An antibody Fv against a Rho-binding antiterminator

The target was a Rho-binding antiterminator from Hymenobacteraceae, or possibly one domain of it. The binder was an antibody Fv, made of a heavy-chain and a light-chain variable domain.

Target sequence: MSKAYKPIDPAFHSELEQLVAKRVGARLQFFTDIHEFITRFGTLKELVTRGEEEYLILSTGEEIRLDRIVRIDDKPAPGYDEEYFKCDIGR

Starting Fv: VH: EVQLVESGGGLVQPGGSLRLSCAASGFTFSTSFMHWVRQAPGKGLEWVASIFVYDNLTSYADSVKGRFTISADTSKNTAYLQMNSLRAEDTAVYYCARSYYDLPTFDFKSALDYWGQGTLVTVSS VL: DIQMTQSPSSLSASVGDRVTITCRASQSIINNDFAWYQQKPGKAPKLLIYSAKKLQSGVPSRFSGSRSGTDFTLTISSLQPEDFATYYCQQLDHLGRYTFGQGTKVELK

Backbone model:
Amino acid sequence: MSKAYKPIDPAFHSELEQLVAKRVGARLQFFTDIHEFITRFGTLKELVTRGEEEYLILSTGEEIRLDRIVRIDDKPAPGYDEEYFKCDIGR
Amino acid sequence: EVQLVESGGGLVQPGGSLRLSCAASGFTFSTSFMHWVRQAPGKGLEWVASIFVYDNLTSYADSVKGRFTISADTSKNTAYLQMNSLRAEDTAVYYCARSYYDLPTFDFKSALDYWGQGTLVTVSS
Amino acid sequence: DIQMTQSPSSLSASVGDRVTITCRASQSIINNDFAWYQQKPGKAPKLLIYSAKKLQSGVPSRFSGSRSGTDFTLTISSLQPEDFATYYCQQLDHLGRYTFGQGTKVELK
């Protein structure tokens, strides 16, 4: 199921911009467009806008829509707190 | 066929250093995940360090952070563990292992699907 | 940090028995980055189960894995002579750290 893109929190966007500028390597957790929860590793290479949607491009070539990012290393993205994870585990 | 062969183990005094090697074959090393896992005599398994070779992205157990360094040389298809400031509790058989990763599909399986036979490190005076 | 508590630490069983080994994670885990390994004396560990419940290629179907919340279970439906070994659970946390359980030794009764 593909959800309509929601612009991410501006502070989080600024953090992503800084991580990309420094070519930070990280472990990421995110959802795919079919709602599969995924862990990946890679260097944060680029932010790209496609229409109204924005994507993070990893060094591996994988593209992650910004509103699907759950966690970068030890820092959860806004909106993915402990309560969210309790609901996901119940499935 | 995937093969992992560890070498470089031996007897070393406390405070000393030792470098372990893991020669890899049978898979694409340059885009792989490699790991070191140790087992003290009569004890269980303890993860030590990991490297995503493609990006040189490393992780360490707290017990070795600052003392051990994992690295890889893609020209030799070899992963390394540089162990410094060795302590008696570092005495163990050290295994190298890999996780499945396929770059074209981004498919990563965190489990350690292939292991070497191990190399013994003994730290004693 | 996440700790894995494996139980029992040892058990005695007969050929044909159903054997169940449990690992409990100390914290909630959102994904299934969890595995089971078998180790025989003098040998490297062998992967049995990955992603909590998926059977590794070449592993007999009598082995199965399951999950309920923070409890992960390895089951051997009918124990065979070659299954007497030590079993370890393992998970990958959000910081890229692997944690093993302390092991369960399965011995011939």
């Amino acid at each position: 199921m593909s959800k309509a893109y929601k612009p991410i929190d501006p502070a989080f966007h600024s953090e992503l911009e800084q991580l990309v500028a420094k070519r930070v390597g990280a472990r990421l957790q995110f959802f795919t467009d079919i709602h599969e929860f995924i862990t990946r590793f890679g260097t944060l290479k680029e932010l790209v806008t496609r229409g109204e949607e924005e994507y993070l491009i990893l060094s591996t070539g994988e593209e992650i829509r910004l509103d699907r990012i759950v966690r970068i290393d030890d820092k959860p993205a806004p909106g993915y707190d402990e309560e969210y994870f309790k609901c996901d585990i119940g499935r | 066929e995937v093969q992992l062969v560890e070498s470089g183990g031996g007897l070393v005094q406390p405070g000393g250093s030792l470098r372990l090697s893991c020669a890899a074959s049978g898979f694409t090393f340059s885009t792989s995940f490699m790991h070191w896992v140790r087992q003290a005599p009569g004890k269980g398994l303890e993860w030590v360090a990991s490297i995503f070779v493609y990006d040189n992205l490393t992780s360490y157990a707290d017990s070795v952070k600052g003392r051990f360094t994992i690295s890889a040389d893609t020209s030799k298809n070899t992963a390394y563990l540089q162990m410094n400031s060795l302590r008696a509790e570092d005495t163990a058989v050290y295994y190298c292992a890999r996780s499945y990763y396929d770059l074209p599909t981004f498919d990563f399986k965190s489990a350690l699907d292939y292991w070497g036979q191990g190399t013994l490190v003994t730290v004693s005076s | 940090d996440i700790q894995m508590t494996q139980s029992p630490s040892s058990l005695s069983a007969s050929v044909g028995d159903r054997v169940t080994i449990t690992c409990r994670a100390s914290q909630s885990i959102i994904n299934n980055d969890f595995a089971w390994y078998q180790q025989k004396p003098g040998k490297a560990p062998k992967l049995l189960i990955y992603s909590a419940k998926k059977l590794q290629s070449g592993v007999p179907s009598r082995f199965s894995g399951s999950r309920s919340g923070t409890d992960f279970t390895l089951t051997i439906s009918s124990l065979q002579p070659e299954d007497f070994a030590t079993y370890y659970c393992q998970q990958l946390d959000h910081l890229g750290r692997y944690t093993f359980g302390q092991g369960t030794k399965v011995e011939l009764k």

The site lay mostly on the target's strands, including Arg27, Phe37, Arg40, Phe41 and Thr43, along with Ser59 and Thr60 in a loop and Phe85 in a helix. Residues are numbered sequentially along each chain, without an antibody numbering scheme. All structures and binding outcomes here were computed by a structure prediction model, and none was measured. Each candidate was built from, and compared with, the best design so far, called the parent sequence.

The first candidate had tyrosine in place of heavy-chain Leu57 and lysine in place of heavy-chain Phe106. Leu57, in CDR-H2, had rested against the target's Gly25 and Phe41. Phe106, in CDR-H3, had covered target residues Thr60, Gly61 and Glu62 while its backbone hydrogen-bonded to Arg40. Predicted binding was far weaker, and the model could not place the Fv reliably. Tyrosine adds bulk and lysine trades a flat ring for a flexible, charged chain, but their effects could not be separated.

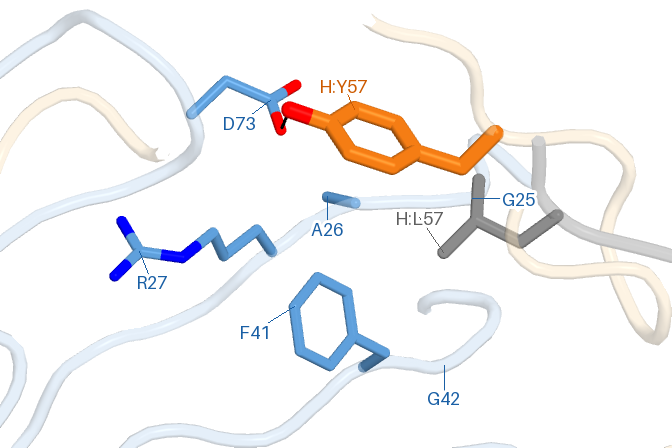
Tyrosine in place of heavy-chain Leu57 near target Gly25, Phe41 and Gly42, with the old side chain gray, the new one orange and target residues blue. The close-ups each come from a single predicted structure, whose polar contacts are dashed; the text follows the consensus of the predictions, so the two can differ.

Next came leucine in place of heavy-chain Phe52, a CDR-H2 residue lying against the target's Phe41 and Thr60. This change was expected to reduce affinity sharply, and no dependable pose emerged. Leucine is also hydrophobic, but may have lacked the broad face needed to span both residues.

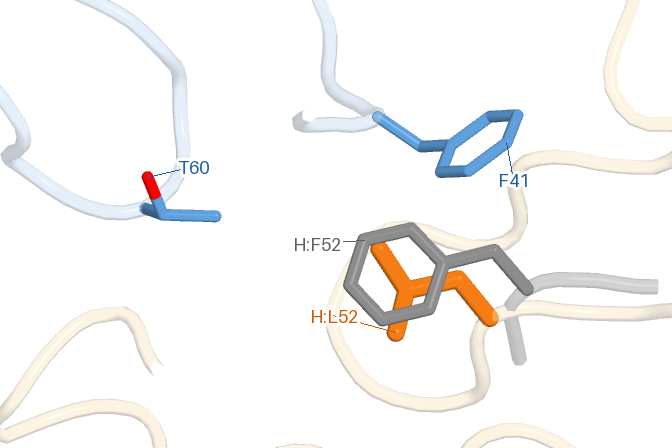
Leucine in place of heavy-chain Phe52, with target Phe41 and Thr60.

Another candidate carried glutamate in place of heavy-chain Tyr101, in CDR-H3, which had only grazed the target's Thr60. The modelled interface deteriorated greatly, leaving the pose uncertain. So faint a contact does not explain this; perhaps the ring supported its own loop.

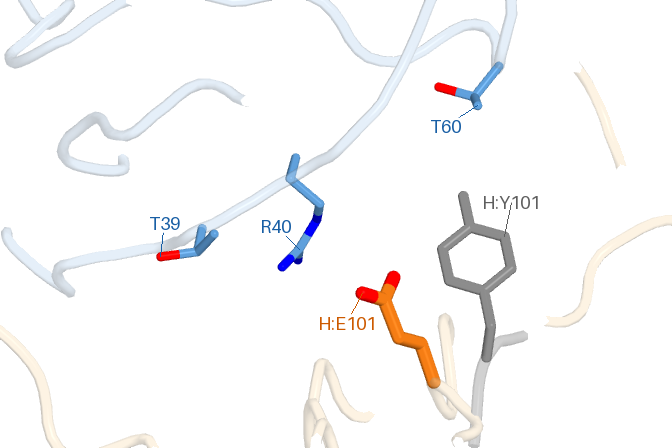
Glutamate in place of heavy-chain Tyr101, overlaid on the earlier pose, with target Thr39, Arg40 and Thr60.

Tryptophan was then put in place of both heavy-chain Phe52 and heavy-chain Leu103. Both had touched the target's Thr60, Leu103 from CDR-H3, and Phe52 had also met Phe41. The candidate was far inferior by the score and had no trustworthy pose. Two large rings may have crowded the same threonine, though this pair alone could not show which mattered.

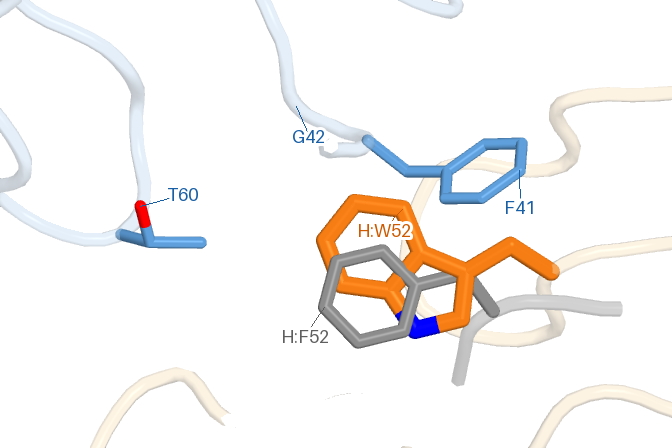
Tryptophan in place of heavy-chain Phe52, with target Phe41, Gly42 and Thr60.

The following candidate combined asparagine in place of heavy-chain Asp55 with glycine in place of light-chain Asp33. From CDR-H2, Asp55 had lain against the target's Gly42 and hydrogen-bonded to Ser59 and to both the side chain and backbone of Thr43. Asp33, in CDR-L1, had just brushed target Thr39. The Fv was predicted to bind much more weakly, with no reliable placement. A carboxylate accepts hydrogen bonds at both oxygens, whereas asparagine turns one into a donor, which could have upset that network. Glycine might equally have loosened CDR-L1.

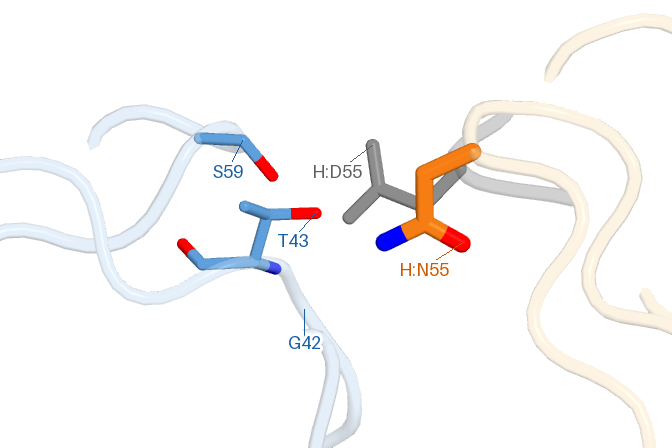
Asparagine in place of heavy-chain Asp55, overlaid on the earlier pose, with target Gly42, Thr43 and Ser59.

Asparagine in place of heavy-chain Phe106 was tried as a single change, removing the ring that covered the target's Thr60 to Glu62. Predicted binding was much weaker, and the pose was unresolved. A small polar side chain probably could not replace that packing surface.

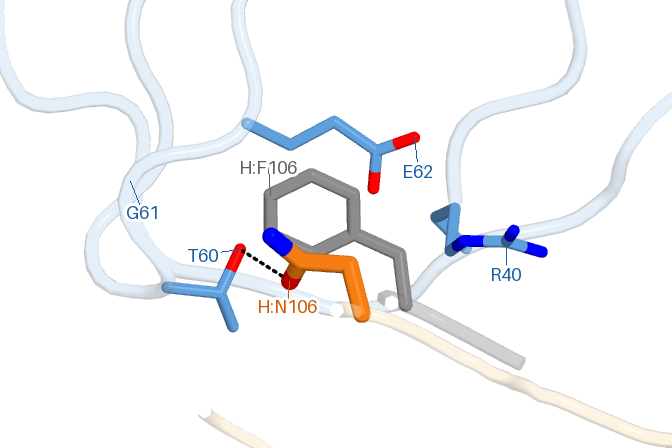
Asparagine in place of heavy-chain Phe106, with target Arg40, Thr60, Gly61 and Glu62.

In CDR-L3, threonine went in place of light-chain His94, which had leaned on the target's Arg71 and Asp74 and made a backbone hydrogen bond to Arg27. The modelled interface improved, and this became the parent sequence. Thr94 made backbone hydrogen bonds to target Gln29 and Arg71 and nestled against Phe37 and Phe85, a pair that light-chain Ile30 no longer touched. Light-chain Leu95 left target Asp74 and took over the backbone bond to Arg27, while light-chain Leu92 reached target Thr39. The smaller, branched side chain apparently let the loop settle differently, with its backbone closer to the target's strands.

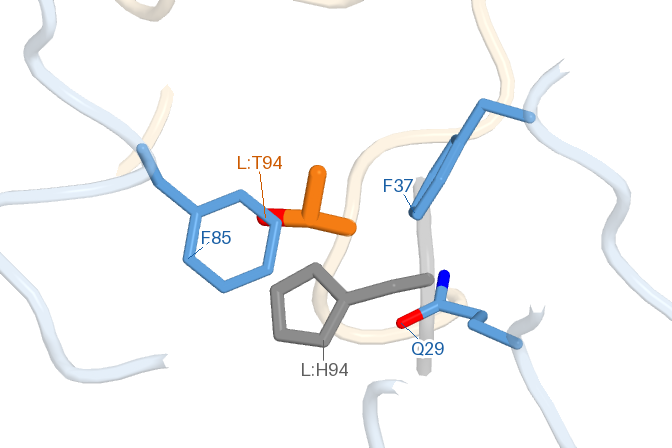
Threonine in place of light-chain His94, with the old binder overlaid on the new pose and target Gln29, Phe37 and Phe85 drawn.

With Thr94 carried forward, the next change was isoleucine in place of heavy-chain Thr58, a CDR-H2 residue with no consistent target contact. It was expected to reduce affinity greatly, and the Fv could not be positioned with confidence. The contacts offered no explanation, though losing a hydroxyl could have affected the loop's shape.

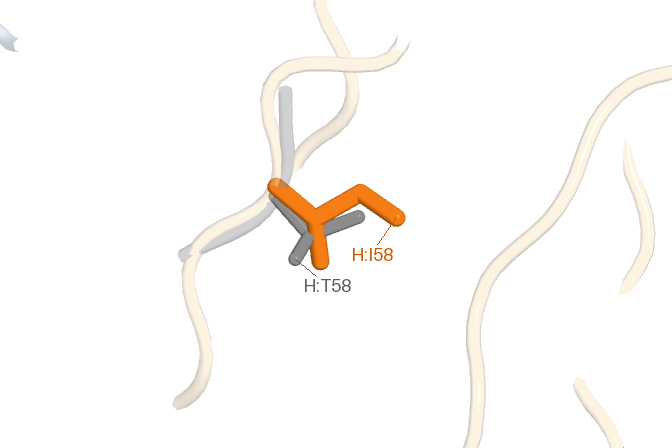
Isoleucine in place of heavy-chain Thr58, with no target residue near enough to draw.

Tryptophan in place of heavy-chain Phe52 then appeared by itself, at the position touching the target's Phe41 and Thr60. The modelled interface deteriorated severely and gave no credible pose. Since both a smaller and a larger side chain had fared poorly, the space seemed closely matched to phenylalanine.

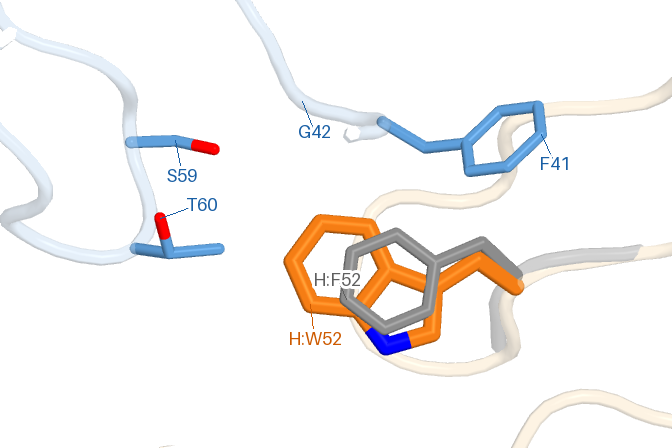
Tryptophan in place of heavy-chain Phe52, overlaid on the earlier pose, with target Phe41, Gly42, Ser59 and Thr60.

One candidate paired isoleucine in place of heavy-chain Thr58 with tyrosine in place of light-chain Ser28. Thr58 had stood clear of the target, while Ser28, in CDR-L1, had shared a backbone-to-backbone hydrogen bond with target Phe85. By the score it was far inferior, and its placement was unreliable. Ile58 had produced such a loss alone, so the result said little about Tyr28.

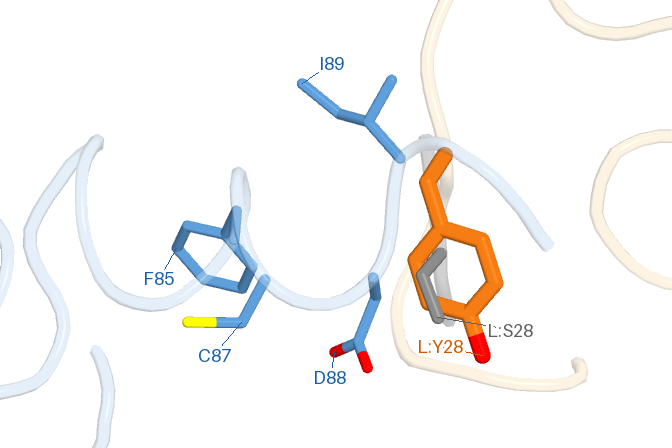
Tyrosine in place of light-chain Ser28, with target Phe85, Cys87, Asp88 and Ile89.

Leucine was next put in place of light-chain Gly96, which had skimmed the target's Arg27 from CDR-L3. Predicted binding was far weaker, without a settled pose. Glycine permits backbone angles that other residues resist, and the loop may have needed them to present Thr94 and Leu95.

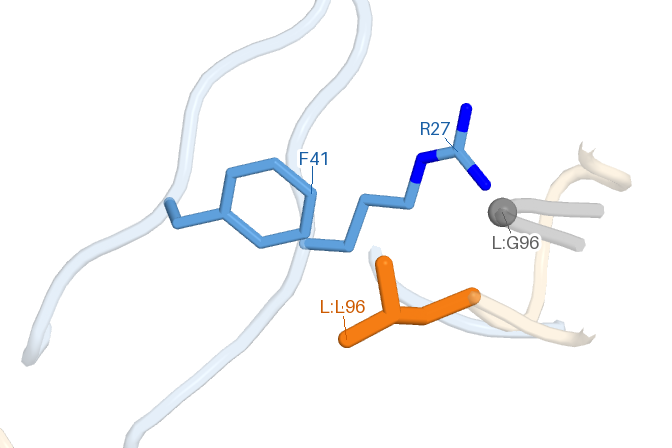
Leucine in place of light-chain Gly96, with target Arg27 and Phe41.

A further candidate had leucine in place of heavy-chain Phe106, the residue over the target's Thr60, Gly61 and Glu62. It was predicted to bind more weakly, though the drop was less severe than asparagine's had been on the earlier parent sequence. Leu106 still touched Thr60 and Glu62, but lost Gly61 and the backbone bond to target Arg40. Hydrophobic character seemed to do part of the job, with a flat ring needed to lie across the glycine and hold the backbone in position.

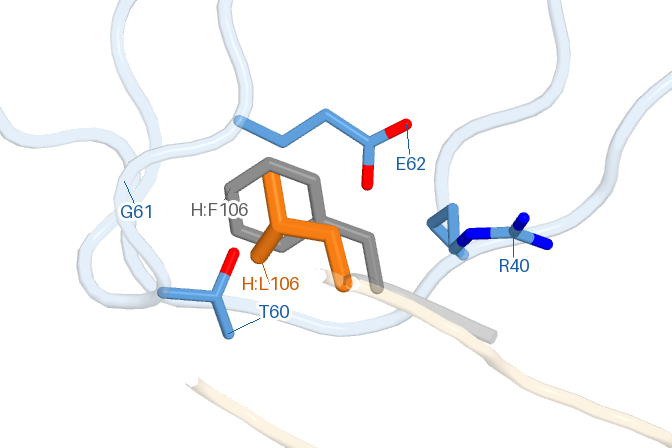
Leucine in place of heavy-chain Phe106, with target Arg40, Thr60, Gly61 and Glu62.

Tyrosine in place of heavy-chain Phe52 added only a hydroxyl to the ring beside the target's Phe41 and Thr60. The candidate was far inferior by the score, and no convincing pose was found. The hydroxyl may have lacked room or a bonding partner, consistent with a snug, nonpolar fit.

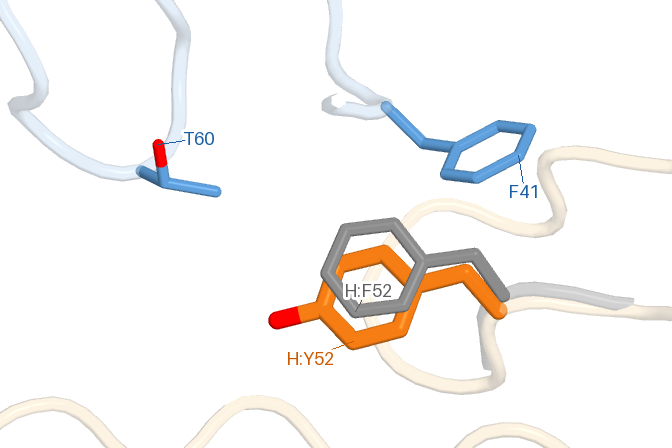
Tyrosine in place of heavy-chain Phe52, overlaid on the earlier pose, with target Phe41 and Thr60.

Threonine was then placed at heavy-chain position 103, in place of the leucine touching the target's Thr60. The change was expected to reduce affinity markedly, and the pose became uncertain. Shorter and more polar, threonine may have been unable to reach and cover its partner.

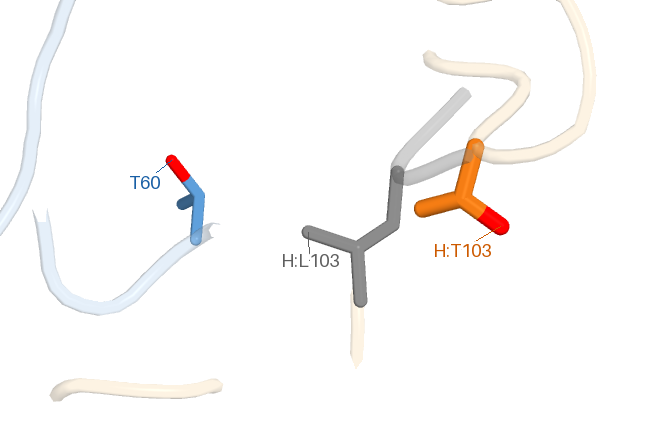
Threonine in place of heavy-chain Leu103, overlaid on the earlier pose, with target Thr60.

Two CDR-L1 changes came together, tyrosine in place of light-chain Ser28 and proline in place of light-chain Ile29. Ser28 had made the backbone bond to the target's Phe85, and Ile29 had lightly touched Phe37. Predicted binding was stronger, and both changes entered the parent sequence. Tyr28 kept the backbone bond, and Pro29 showed no persistent contact, so the contacts did not explain the gain. Proline may have stiffened the loop, but neither change could be credited alone.

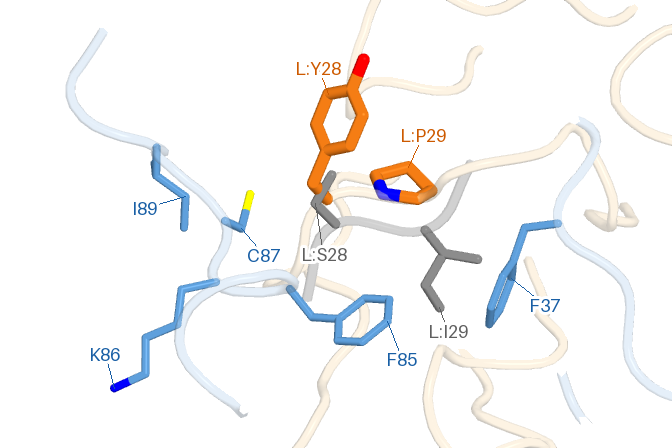
Tyrosine in place of light-chain Ser28 and proline in place of light-chain Ile29, with target Phe37, Phe85, Lys86, Cys87 and Ile89.

On that background, methionine went in place of heavy-chain Leu103, which had rested on the target's Thr60. The Fv was predicted to bind more tightly, and the change was kept. Met103 still touched Thr60, while heavy-chain Tyr54 and Phe106 lost their contacts with it and light-chain Gln27 lost one with target Phe85. The gain therefore did not come from additional contacts. A long, flexible, nonpolar side chain may simply have fitted Thr60 better than leucine or the short threonine.

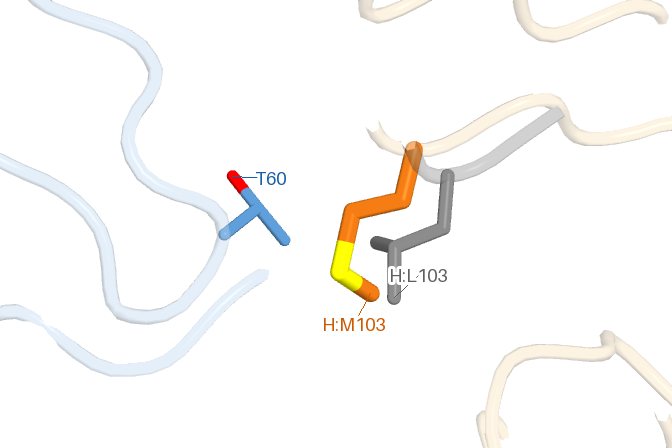
Methionine in place of heavy-chain Leu103, with target Thr60.

This was the best design overall, carrying heavy-chain Met103 and light-chain Tyr28, Pro29 and Thr94. Its predicted binding was far stronger than that of the start, although the modelled interface was only moderately confident. In this model Pro29 lay against the target's Phe37 and Phe85, and the earlier contacts of Tyr28 and Thr94 were not evident, so the light-chain details deserve caution.

Final Fv: VH: EVQLVESGGGLVQPGGSLRLSCAASGFTFSTSFMHWVRQAPGKGLEWVASIFVYDNLTSYADSVKGRFTISADTSKNTAYLQMNSLRAEDTAVYYCARSYYDMPTFDFKSALDYWGQGTLVTVSS VL: DIQMTQSPSSLSASVGDRVTITCRASQYPINNDFAWYQQKPGKAPKLLIYSAKKLQSGVPSRFSGSRSGTDFTLTISSLQPEDFATYYCQQLDTLGRYTFGQGTKVELK

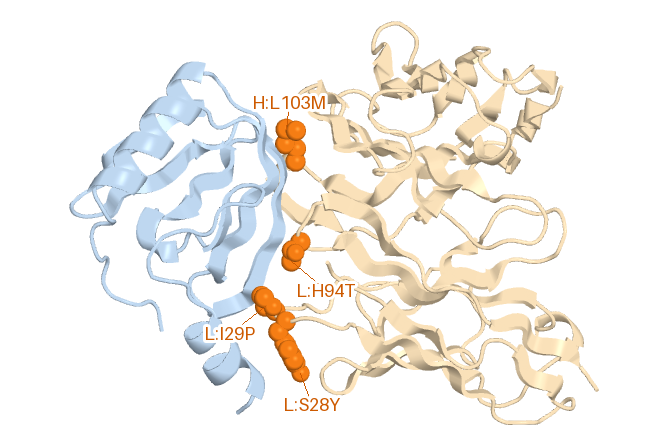
The whole final complex, with the target pale blue, the binder pale orange and side chains that differ from the start as orange spheres.

The predictions favored a binder that covered the target's Phe41 and its Ser59 to Glu62 stretch with well-fitted nonpolar side chains. On the heavy chain, that meant phenylalanine at positions 52 and 106 and methionine at 103, with Phe33, Leu57 and Phe108 around target Phe41. Heavy-chain Asp55 supplied the hydrogen bonds to target Thr43 and Ser59, although its importance was never tested alone. On the light chain, the predictions favored a small threonine at 94, glycine at 96, and Tyr28 with Pro29 as a pair, in loops offering backbone bonds to target Arg27 and Phe37 and packing near Phe85. They disfavored resizing heavy-chain Phe52 or adding a hydroxyl to it, and putting short polar residues at heavy-chain 103 or 106. They also argued against treating residues with little target contact as free to change, since the replacements tried at heavy-chain Thr58 and Tyr101 and light-chain Gly96 each brought a large predicted loss.